# Substitutions in a minibinder against a poly(ADP-ribose) polymerase

The target was a poly(ADP-ribose) polymerase from Sauria, possibly only part of the full protein. Its binding site consisted largely of loops, flanked by helical and strand residues. Every structure and binding effect described here was computed, and none was measured.

Target sequence: MTTCFTSEIGAYFGHEINGFVCLNLLFYLLTAFFEPSSTLKHEILKMQIGSVELQLEEGDITKQKTDAIVNITNQTFNRRNGASKAILQGAGPQVVKECDDLASQPHNNLICTQGGNLPCKNIIHLVHGDDIKNQVSQTLMECEERQFTSVVFPAIGTGLYRLETMRVKVVALKPEMVEYKKVQDIFNLTCKGYTIQKIERIQNPYQMKAYQIKKQEMDAKNGSINNERLLFHGTDSTSVTHINSTGFNRSYAGFLPGNGTYFAVNACYSANDTYSKPDASGIKYMYLARVLVGEYCVGSKGLVVPHQKSGTDPTDLYDSVTDHLKKPNLFVIFNDIQAYPEYLITFYL

Starting binder, 93 residues: NEELKKRILDFYETYKDLNDDEQDEALDKFNDENFAGDMSDELFVLFYFMINFEKKEASEEEKKEFAETLEEALDLIVERAEEDKKRKEEEEQ

Folding the sequences together gives this model.
């Protein structure tokens, strides 16, 4: 029995990030087509990209109950091999006839049909081309026009764009974006009197993958608690390139006597010149990071790992430490993959 | 496995001139004769990429990038074919 690869993308909103950001992350996360299948076997990876939840899942595309599934097909919309065979057979003759009728009309290499006998509501049929970013963008625009809130893409063609993939991308946000305003509001809650020059989203697919794997592990370990916080990290201009490319790494903080990486609850704490050291032009830098604080305890001077949680398992440690359990100001993590530098805020007095 | 890559490229030279229905039938036959699993999706995408590139007036840089991408894609197809063959042998035990 032949099983096609499937990808499931959750609800999406807006257009400004979906074509480029989703494609780069989808390319790295869907490398199962070009890597040994054991790497992603029995795993479901989830990540949030703005308002859109992206899921990577191994499975049968013909069994997905999403608003739409995507069928990669030929110019006549009648491809009868691979995944397209399974989709058309499962959808039934009414969908095949719909494809034939629409193929004879102007279609711009994309048609949308009913799901027929499939559990999905609709099928978006794409004539495969050489620009996967454009095809994903077309599909997402079609989904938005039809008010679809979920779509599944097959993991087809991702390896052909490997050479165009950027390892790290820094994307400047426009002030009118909802995403910009959310970060701005969080910063301004405690950090008034400064001017934001720009807000950039850091897109580091390998670091994001490592972070999400750790998050899933921690979520499974800790049950119903929320392990993730948005926290601030002030830095100097010379550290920005390193943090963007390799994350928050203790080896680059090796000139400080320290045992982990610290994050502030409030932007005003991180805005102090000690942490956000102004450059020669008076420009200051801080991150709004995702941080897996998990279950935490009060830290003490000289700690190199968090305290043990129980006396029965010496490897069962707290996930992070804080200065104060009831009113935390700071968190310290001891594992590089427990934080992701999602937003860089460039600011001045 | 260079022999399988050569068979894929030789098949492509015939495949590219066929109409959609003929391509469908030829690809199924080629897959059944050469692969333990179903590689028809991978080959379909690869061959359409190759067909579309031949229609371009590509720069020398674009030609170099295409050749590197093609070789990488062929390497991965061969690797997947070896994995599928191993899995099928395990199922027969």
């Amino acid at each position: 029995m032949t099983t096609c690869f499937t990808s499931e993308i959750g609800a999406y909103f807006g257009h400004e990030i979906n074509g480029f950001v989703c494609l780069n992350l989808l390319f790295y996360l869907l490398t199962a087509f070009f890597e040994p299948s054991s790497t992603l076997k029995h795993e479901i990876l989830k990540m949030q990209i703005g308002s859109v939840e992206l899921q990577l899942e191994e499975g049968d595309i013909t069994k997905q109950k999403t608003d739409a599934i995507v069928n990669i097909t030929n110019q006549t919309f009648n491809r009868r091999n691979g995944a397209s065979k399974a989709i058309l057979q499962g959808a039934g003759p009414q969908v095949v006839k719909e494809c034939d009728d629409l193929a004879s009309q102007p279609h711009n290499n994309l048609i949308c049909t009913q799901g027929g006998n499939l559990p999905c509501k609709n099928i978006i049929h794409l004539v495969h081309g050489d620009d996967i970013k454009n095809q994903v963008s077309q599909t997402l625009m079609e989904c938005e026009e039809r008010q679809f809130t979920s779509v599944v893409f097959p993991a087809i063609g991702t390896g052909l764009y490997r050479l165009e993939t950027m390892r790290v991308k820094v994307v400047a946000l426009k002030p009118e974006m909802v995403e910009y305003k959310k970060v701005q509001d969080i910063f301004n809650l405690t950090c008034k009197g400064y001017t934001i020059q720009k807000i950039e989203r850091i897109q580091n697919p390998y670091q994001m993958k490592a972070y999400q794997i750790k998050k899933q592990e921690m979520d499974a370990k800790n049950g119903s608690i929320n392990n993730e916080r948005l926290l601030f990290h002030g830095t100097d201009s010379t550290s920005v390139t390193h943090i963007n490319s390799t994350g928050f790494n203790r080896s680059y903080a090796g000139f400080l006597p320290g045992n982990g990486t610290y994050f502030a609850v409030n932007a005003c704490y991180s805005a102090n010149d000690t942490y956000s050291k102004p450059d020669a032009s008076g420009i200051k830098y801080m991150y709004l990071a995702r941080v897996l604080v998990g279950e935490y305890c009060v830290g003490s001077k000289g700690l190199v790992v968090p305290h043990q949680k129980s006396g029965t398992d010496p490897t069962d440690l707290y996930d992070s430490v804080t200065d104060h359990l009831k009113k935390p100001n700071l968190f310290v993590i001891f594992n590089d993959i427990q934080a992701y530098p999602e937003y860089l805020i460039t600011f001045y007095l | 496995n260079e022999e399988l890559k050569k068979r894929i490229l030789d098949f492509y030279e015939t495949y590219k001139d066929l109409n959609d229905d003929e391509q469908d039938e030829a690809l199924d036959k080629f897959n059944d004769e050469n692969f333990a699993g179903d590689m028809s999706d991978e080959l379909f995408v690869l061959f359409y990429f190759m067909i579309n590139f031949e229609k371009k007036e590509a720069s020398e840089e674009e030609k170099k990038e295409f050749a590197e991408t093609l070789e990488e894609a062929l390497d991965l197809i061969v690797e997947r074919a070896e994995e599928d063959k191993k899995r099928k042998e395990e199922e027969e035990q």

In the starting model, binder helix 2 presented aspartates to the target loop from Asn74 to Asn81, while helix 3 lay against target Arg79, His128, Ile156 and Leu160. Each mutant was built from, and compared with, the baseline, meaning the best binder so far.

## 1. Positions 44 and 49

Changing phenylalanine 44 to tyrosine and phenylalanine 49 to isoleucine was disfavored by the calculation. In helix 3, the original rings had packed against target Arg79 and Leu160, respectively. The mutant had no reliable pose, so the added hydroxyl and the lost ring could not be assessed separately.

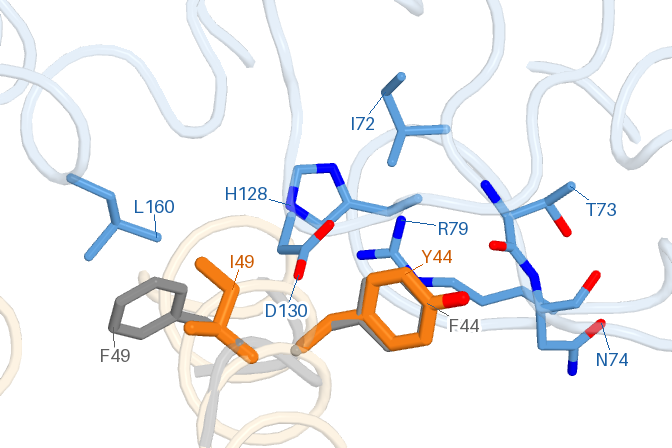
Binder Phe44 to Tyr and Phe49 to Ile near target Arg79, His128 and Leu160, with old side chains gray, new ones orange and target residues blue. Each close-up shows one of several predicted models, with close polar atoms joined by dashes; only those that persist from model to model count as bonds in the text.

## 2. Positions 44 and 72

With phenylalanine 44 to tyrosine and glutamate 72 to glutamine, the mutant underperformed severely in silico and could not be placed with confidence. Binder Glu72, in helix 4, had made no consistent target contact. Suspicion therefore fell on the recurring tyrosine, although it was again not tested alone.

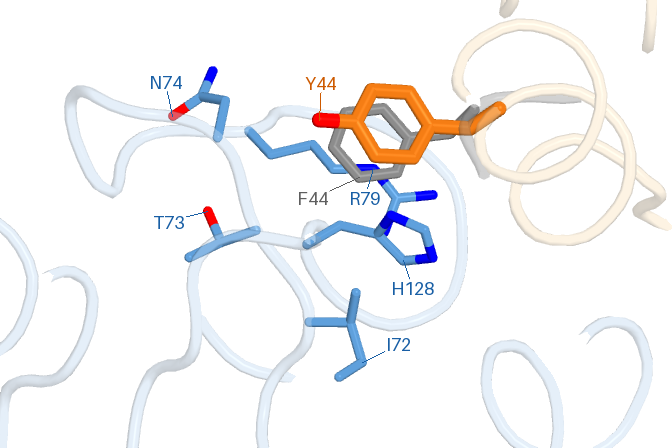
Binder Phe44 to Tyr beside target Thr73, Arg79 and His128.

## 3. Position 52

The calculation strongly disfavored asparagine 52 to glutamine. This helix 3 residue had only grazed target Gly129 and Asp130, yet one extra methylene left the binder without a dependable pose. Such marginal contacts did not explain so large an effect.

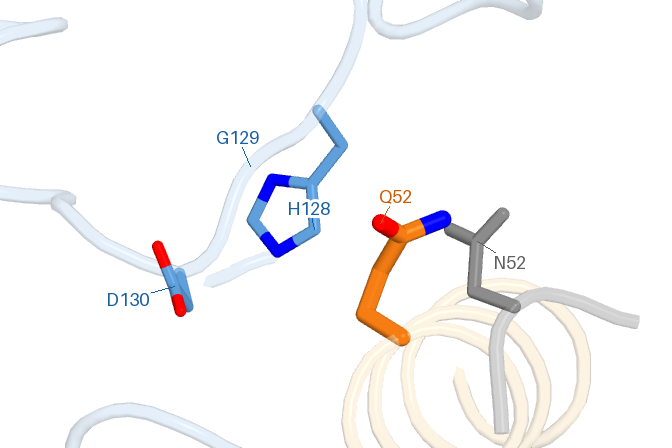
Binder Asn52 to Gln near target His128, Gly129 and Asp130.

## 4. Positions 24 and 80

Aspartate 24 to serine, together with arginine 80 to tyrosine, outperformed the baseline in silico. In helix 2, Ser24 gave up the aspartate's packing on target Arg79 and Arg80 but still hydrogen-bonded to the Arg80 backbone and, through its own backbone, to Asn81. In helix 4, Tyr80 brushed target Thr158 and Gly159, whereas the arginine had rested on target Phe5.

Binder Asp20 and Leu27 gained packing on target Thr76 and Asn81, and binder Asp28 formed a salt bridge with target Lys85, although binder Phe49 left target Leu160. The smaller serine may have let helix 2 settle against the loop, but its effect was not isolated. Both substitutions were carried forward.

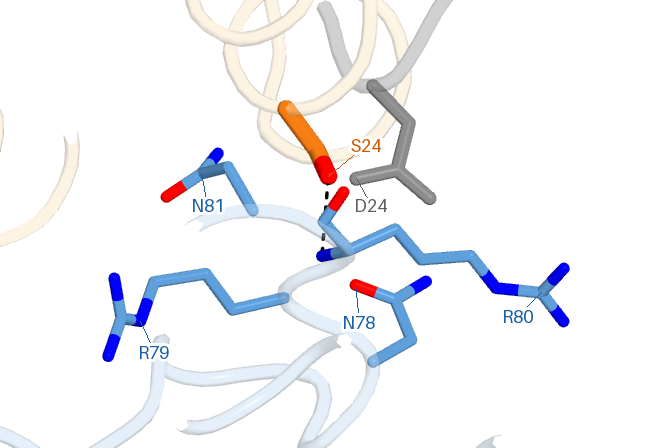
Binder Asp24 to Ser beside target Arg79, Arg80 and Asn81.

## 5. Positions 42 and 76

The mutant combining glutamate 42 to asparagine with leucine 76 to phenylalanine underperformed in silico. Binder Glu42 (helix 3) had packed on target Gly157 and Leu160, and binder Leu76 (helix 4) on target Gly159. In a different pose, Asn42 met target Cys22, Leu23 and Leu26, and Phe76 met target Leu25 and Lys133. A bulkier ring may have fitted poorly against the glycine, though either change could have moved the binder.

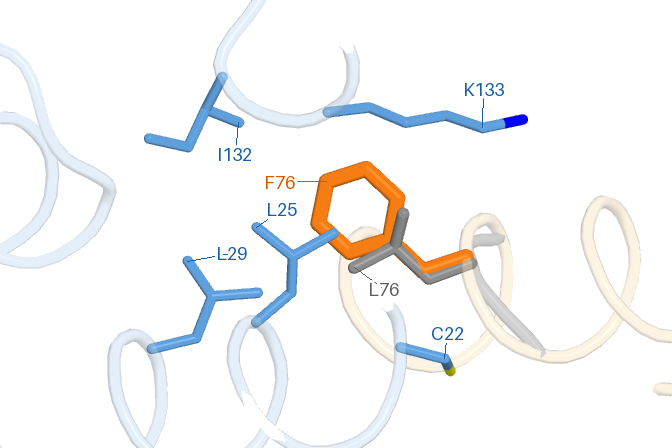
Binder Leu76 to Phe near target Leu25, Leu29 and Lys133.

## 6. Positions 48 and 72

Tyrosine 48 to phenylalanine plus glutamate 72 to phenylalanine was disfavored by the calculation. Binder Tyr48, in helix 3, had covered target His128, Gly129 and Asp130, while binder Glu72 had packed on target Leu163 and formed a salt bridge with Arg167. The pose shifted, taking the new rings to target Met47 and Leu29, respectively. Removing two polar groups may have made the original placement less distinctive.

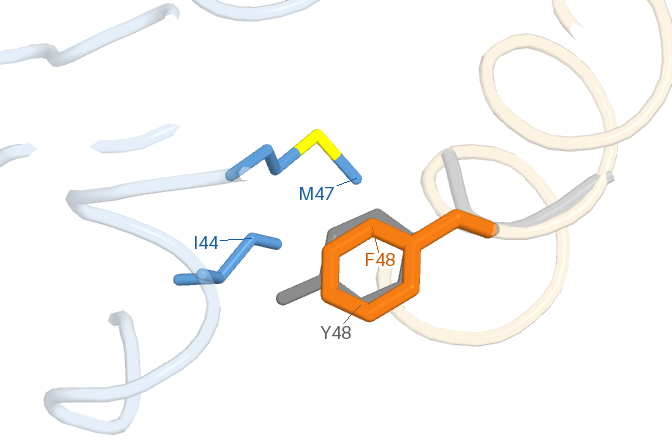
Binder Tyr48 to Phe near target Ile44 and Met47.

## 7. Positions 72 and 80

Substituting glutamate 72 to arginine and tyrosine 80 to arginine gave a mutant that underperformed in silico. Binder Arg72 still packed on target Leu163, but charge reversal removed the salt bridge to target Arg167, which paired with binder Glu65 instead. Binder Arg80 only skimmed target Phe34, and binder Leu76 lost target Gly159. These losses apparently outweighed new contacts from binder Phe44 to target Thr73 and from binder Tyr48 to the target His128 backbone.

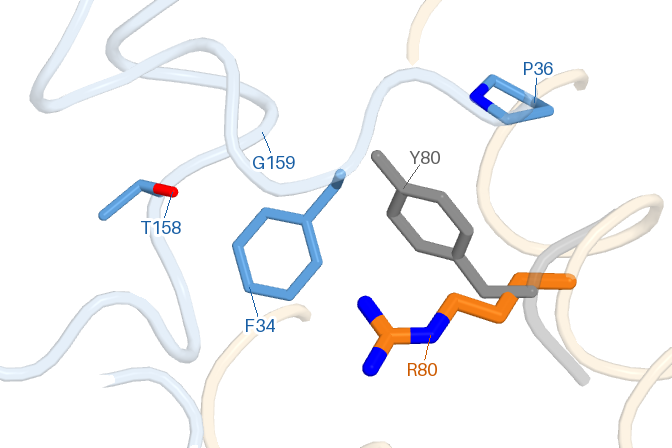
Binder Tyr80 to Arg near target Phe34, Thr158 and Gly159.

## 8. Positions 21 and 46

Aspartate 21 to glutamate with leucine 46 to lysine was heavily disfavored by the calculation, and no credible pose emerged. Binder Asp21 (helix 2) had hydrogen-bonded to target Asn78, and binder Leu46 (helix 3) had lightly touched target Leu160. Lengthening the acid or putting a charge beside that leucine could have been responsible.

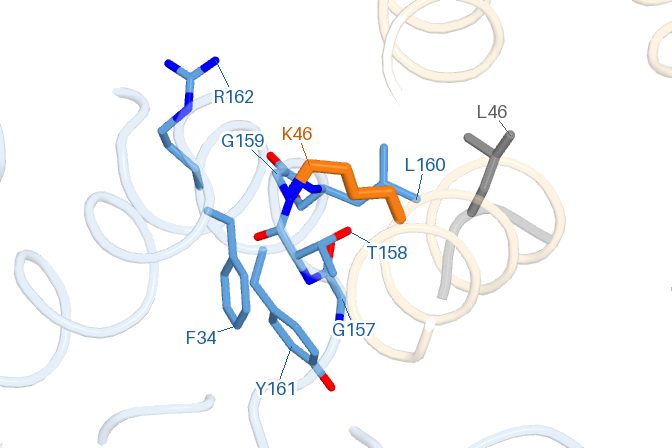
Binder Leu46 to Lys near target Gly159, Leu160 and Tyr161.

## 9. Positions 69 and 80

The calculation favored threonine 69 to phenylalanine combined with tyrosine 80 to arginine. In helix 4, Thr69 had packed on and hydrogen-bonded to target Arg167; Phe69 instead lay against target Leu163 and Glu164. Binder Arg80 had no persistent contact, while binder Val45 and Phe49 gained target Gly157 and Tyr161. Covering a helical leucine with an aromatic ring was a plausible source of the gain, though it was not tested alone. Both substitutions entered the baseline, restoring the original residue at position 80.

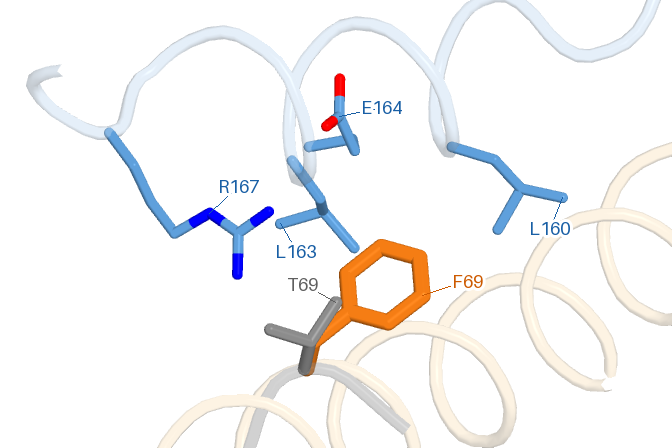
Binder Thr69 to Phe beside target Leu163, Glu164 and Arg167.

## 10. Positions 21 and 72

Pairing aspartate 21 to glutamate with glutamate 72 to valine underperformed in silico. Binder Asp21 had hydrogen-bonded to target Asn78 and Arg80 and formed a salt bridge with the latter; the longer Glu21 kept none of these despite its identical charge. Binder Val72 retained target Leu163, but binder Leu76 lost target Gly159. The cost could have arisen at either end of the interface.

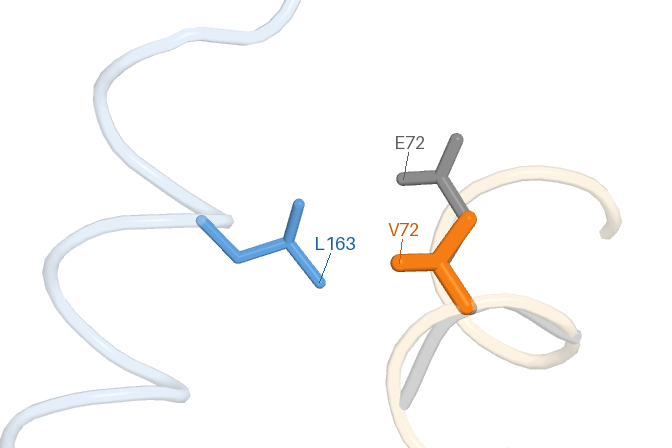
Binder Glu72 to Val beside target Leu163.

## 11. Positions 20 and 69

The mutant carrying aspartate 20 to isoleucine and phenylalanine 69 to tyrosine fell far below the baseline in silico, with no trustworthy pose. In helix 2, Asp20 had packed on target Asn74 and Thr76 and hydrogen-bonded to the Gln75 and Thr76 backbone and the Thr76 side chain. An isoleucine side chain cannot form such bonds, which offered a likely explanation, but the hydroxyl added near target Leu163 may also have mattered.

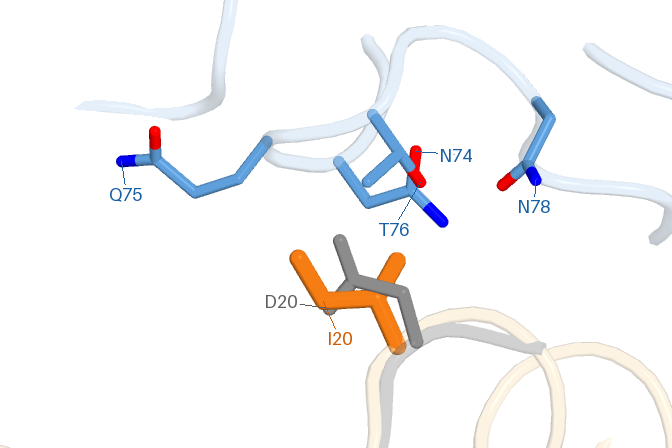
Binder Asp20 to Ile near target Asn74, Gln75 and Thr76.

## 12. Position 44

On its own, phenylalanine 44 to tyrosine was disfavored by the calculation. The ring still packed on target Arg79 and His128 and added a hydrogen bond to the target Thr73 backbone, but binder Val45 lost target Gly157. The new bond may not have repaid the cost of accommodating a hydroxyl, consistent with both earlier Tyr44 mutants.

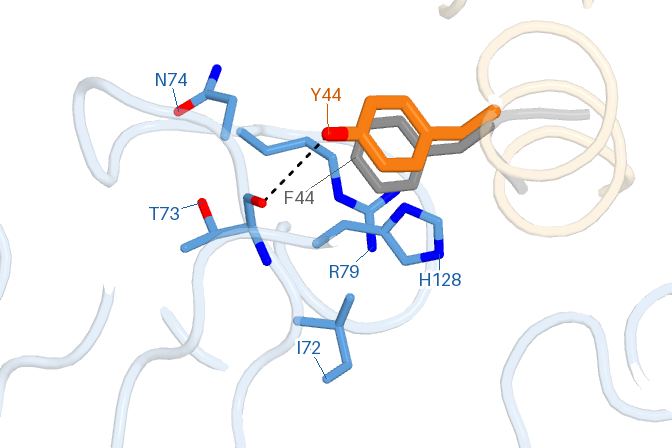
Binder Phe44 to Tyr among target Thr73, Arg79 and His128.

## 13. Position 48

Tyrosine 48 to aspartate outperformed the baseline in silico and was retained. The tyrosine had spread across target His128, Gly129 and Asp130, whereas the aspartate packed on His128 alone and hydrogen-bonded to it. Binder Phe44 also reached target Thr73, and the binder Glu65 backbone bonded to target Arg167. A short hydrogen-bond acceptor seemed to suit the histidine better than a broad ring.

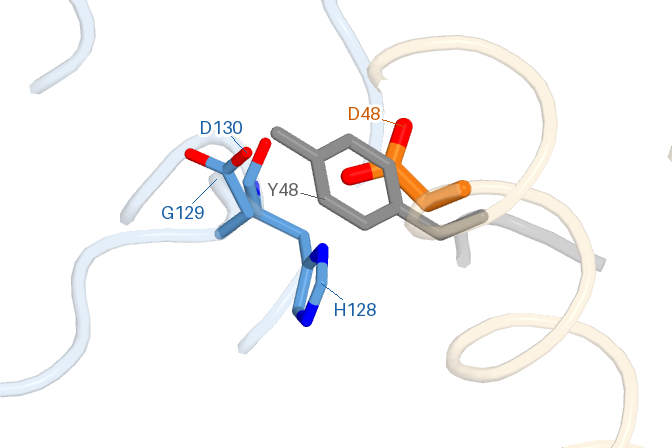
Binder Tyr48 to Asp beside target His128, Gly129 and Asp130.

## 14. Positions 21 and 46

Aspartate 21 to alanine with leucine 46 to phenylalanine left predicted binding about the same, and the baseline stood. Binder Ala21 gave up the hydrogen bond to target Asn78 and the salt bridge to target Arg80, and binder Glu65 lost its bond to target Arg167. Binder Phe46 packed more fully on target Leu160 than the leucine had. Either these effects offset each other or each mattered little.

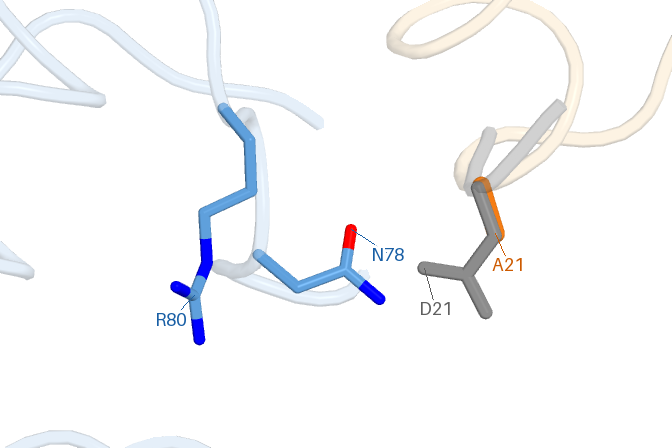
Binder Asp21 to Ala near target Asn78 and Arg80.

## 15. Positions 44 and 48

The calculation disfavored phenylalanine 44 to valine with aspartate 48 to leucine by a wide margin, leaving the pose uncertain. Valine was probably too small to span target Thr73, Arg79 and His128 as the ring had, and leucine could not replace the aspartate's hydrogen bond to His128. Their separate costs remained unknown.

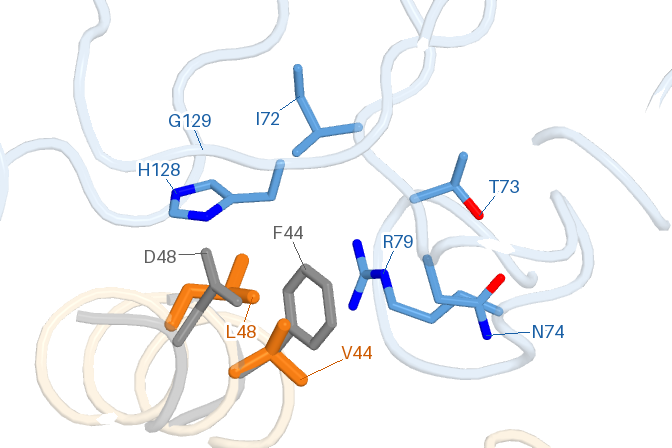
Binder Phe44 to Val and Asp48 to Leu near target Thr73, Arg79 and His128.

## 16. Position 51

Isoleucine 51 to lysine made no appreciable difference in silico and was not adopted. Neither side chain at this helix 3 position held a target contact, which probably explained the tolerance. Binder Asn52 gained packing on target Asp130, while binder Glu65 lost its bond to target Arg167.

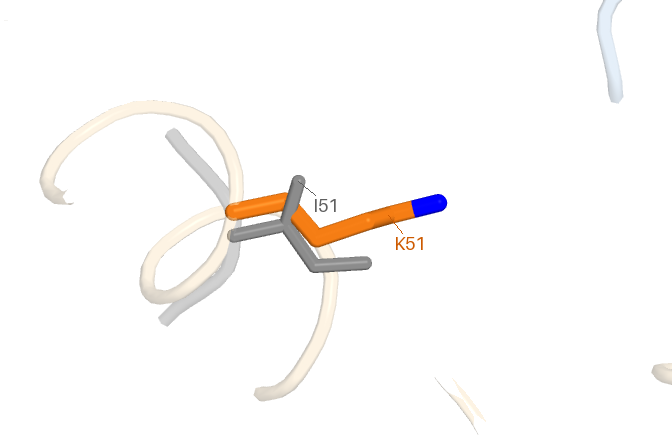
Binder Ile51 to Lys, with no target residue close enough to be drawn.

## Final design and target preferences

The best design was mutant 13, which differed from the start by aspartate 24 to serine, tyrosine 48 to aspartate and threonine 69 to phenylalanine. It far outperformed the starting binder in silico, with a confidently predicted interface.

Final sequence: NEELKKRILDFYETYKDLNDDEQSEALDKFNDENFAGDMSDELFVLFDFMINFEKKEASEEEKKEFAEFLEEALDLIVERAEEDKKRKEEEEQ

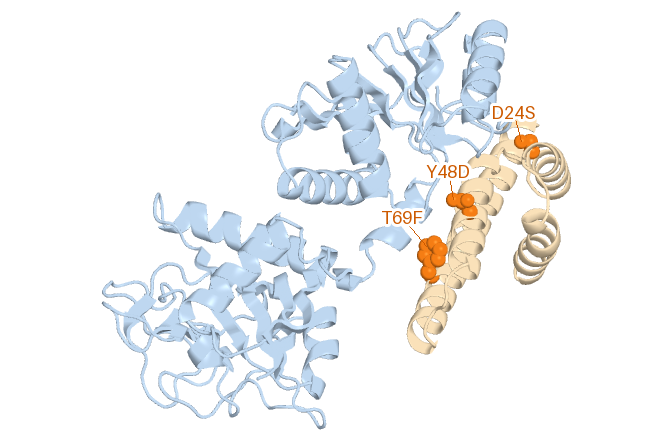
The final complex, with the target pale blue, the binder pale orange and side chains differing from the start as orange spheres.

Along the target's Asn74 to Asn81 loop, the predictions favored short polar side chains on binder helix 2, notably Asp20 and Ser24. In helix 3, they favored phenylalanine at 44 against target Thr73, Arg79 and His128, and aspartate at 48 bonding to His128. Binder Ser40, Asp41, Val45 and Phe49 completed this face, with Asp41 salt-bridged to target Arg79, although the first three were never varied. In helix 4, the favored design placed Phe69 and Glu72 on target Leu163, and Leu76 on target Gly159.

The clearest predicted liabilities, each tested alone, were tyrosine at binder position 44 and glutamine at 52. Paired substitutions also suggested avoiding nonpolar residues at 20 and 48, glutamate at 21, lysine at 46, a smaller side chain at 44 or 49, and replacement of Glu42, Glu72 or Leu76.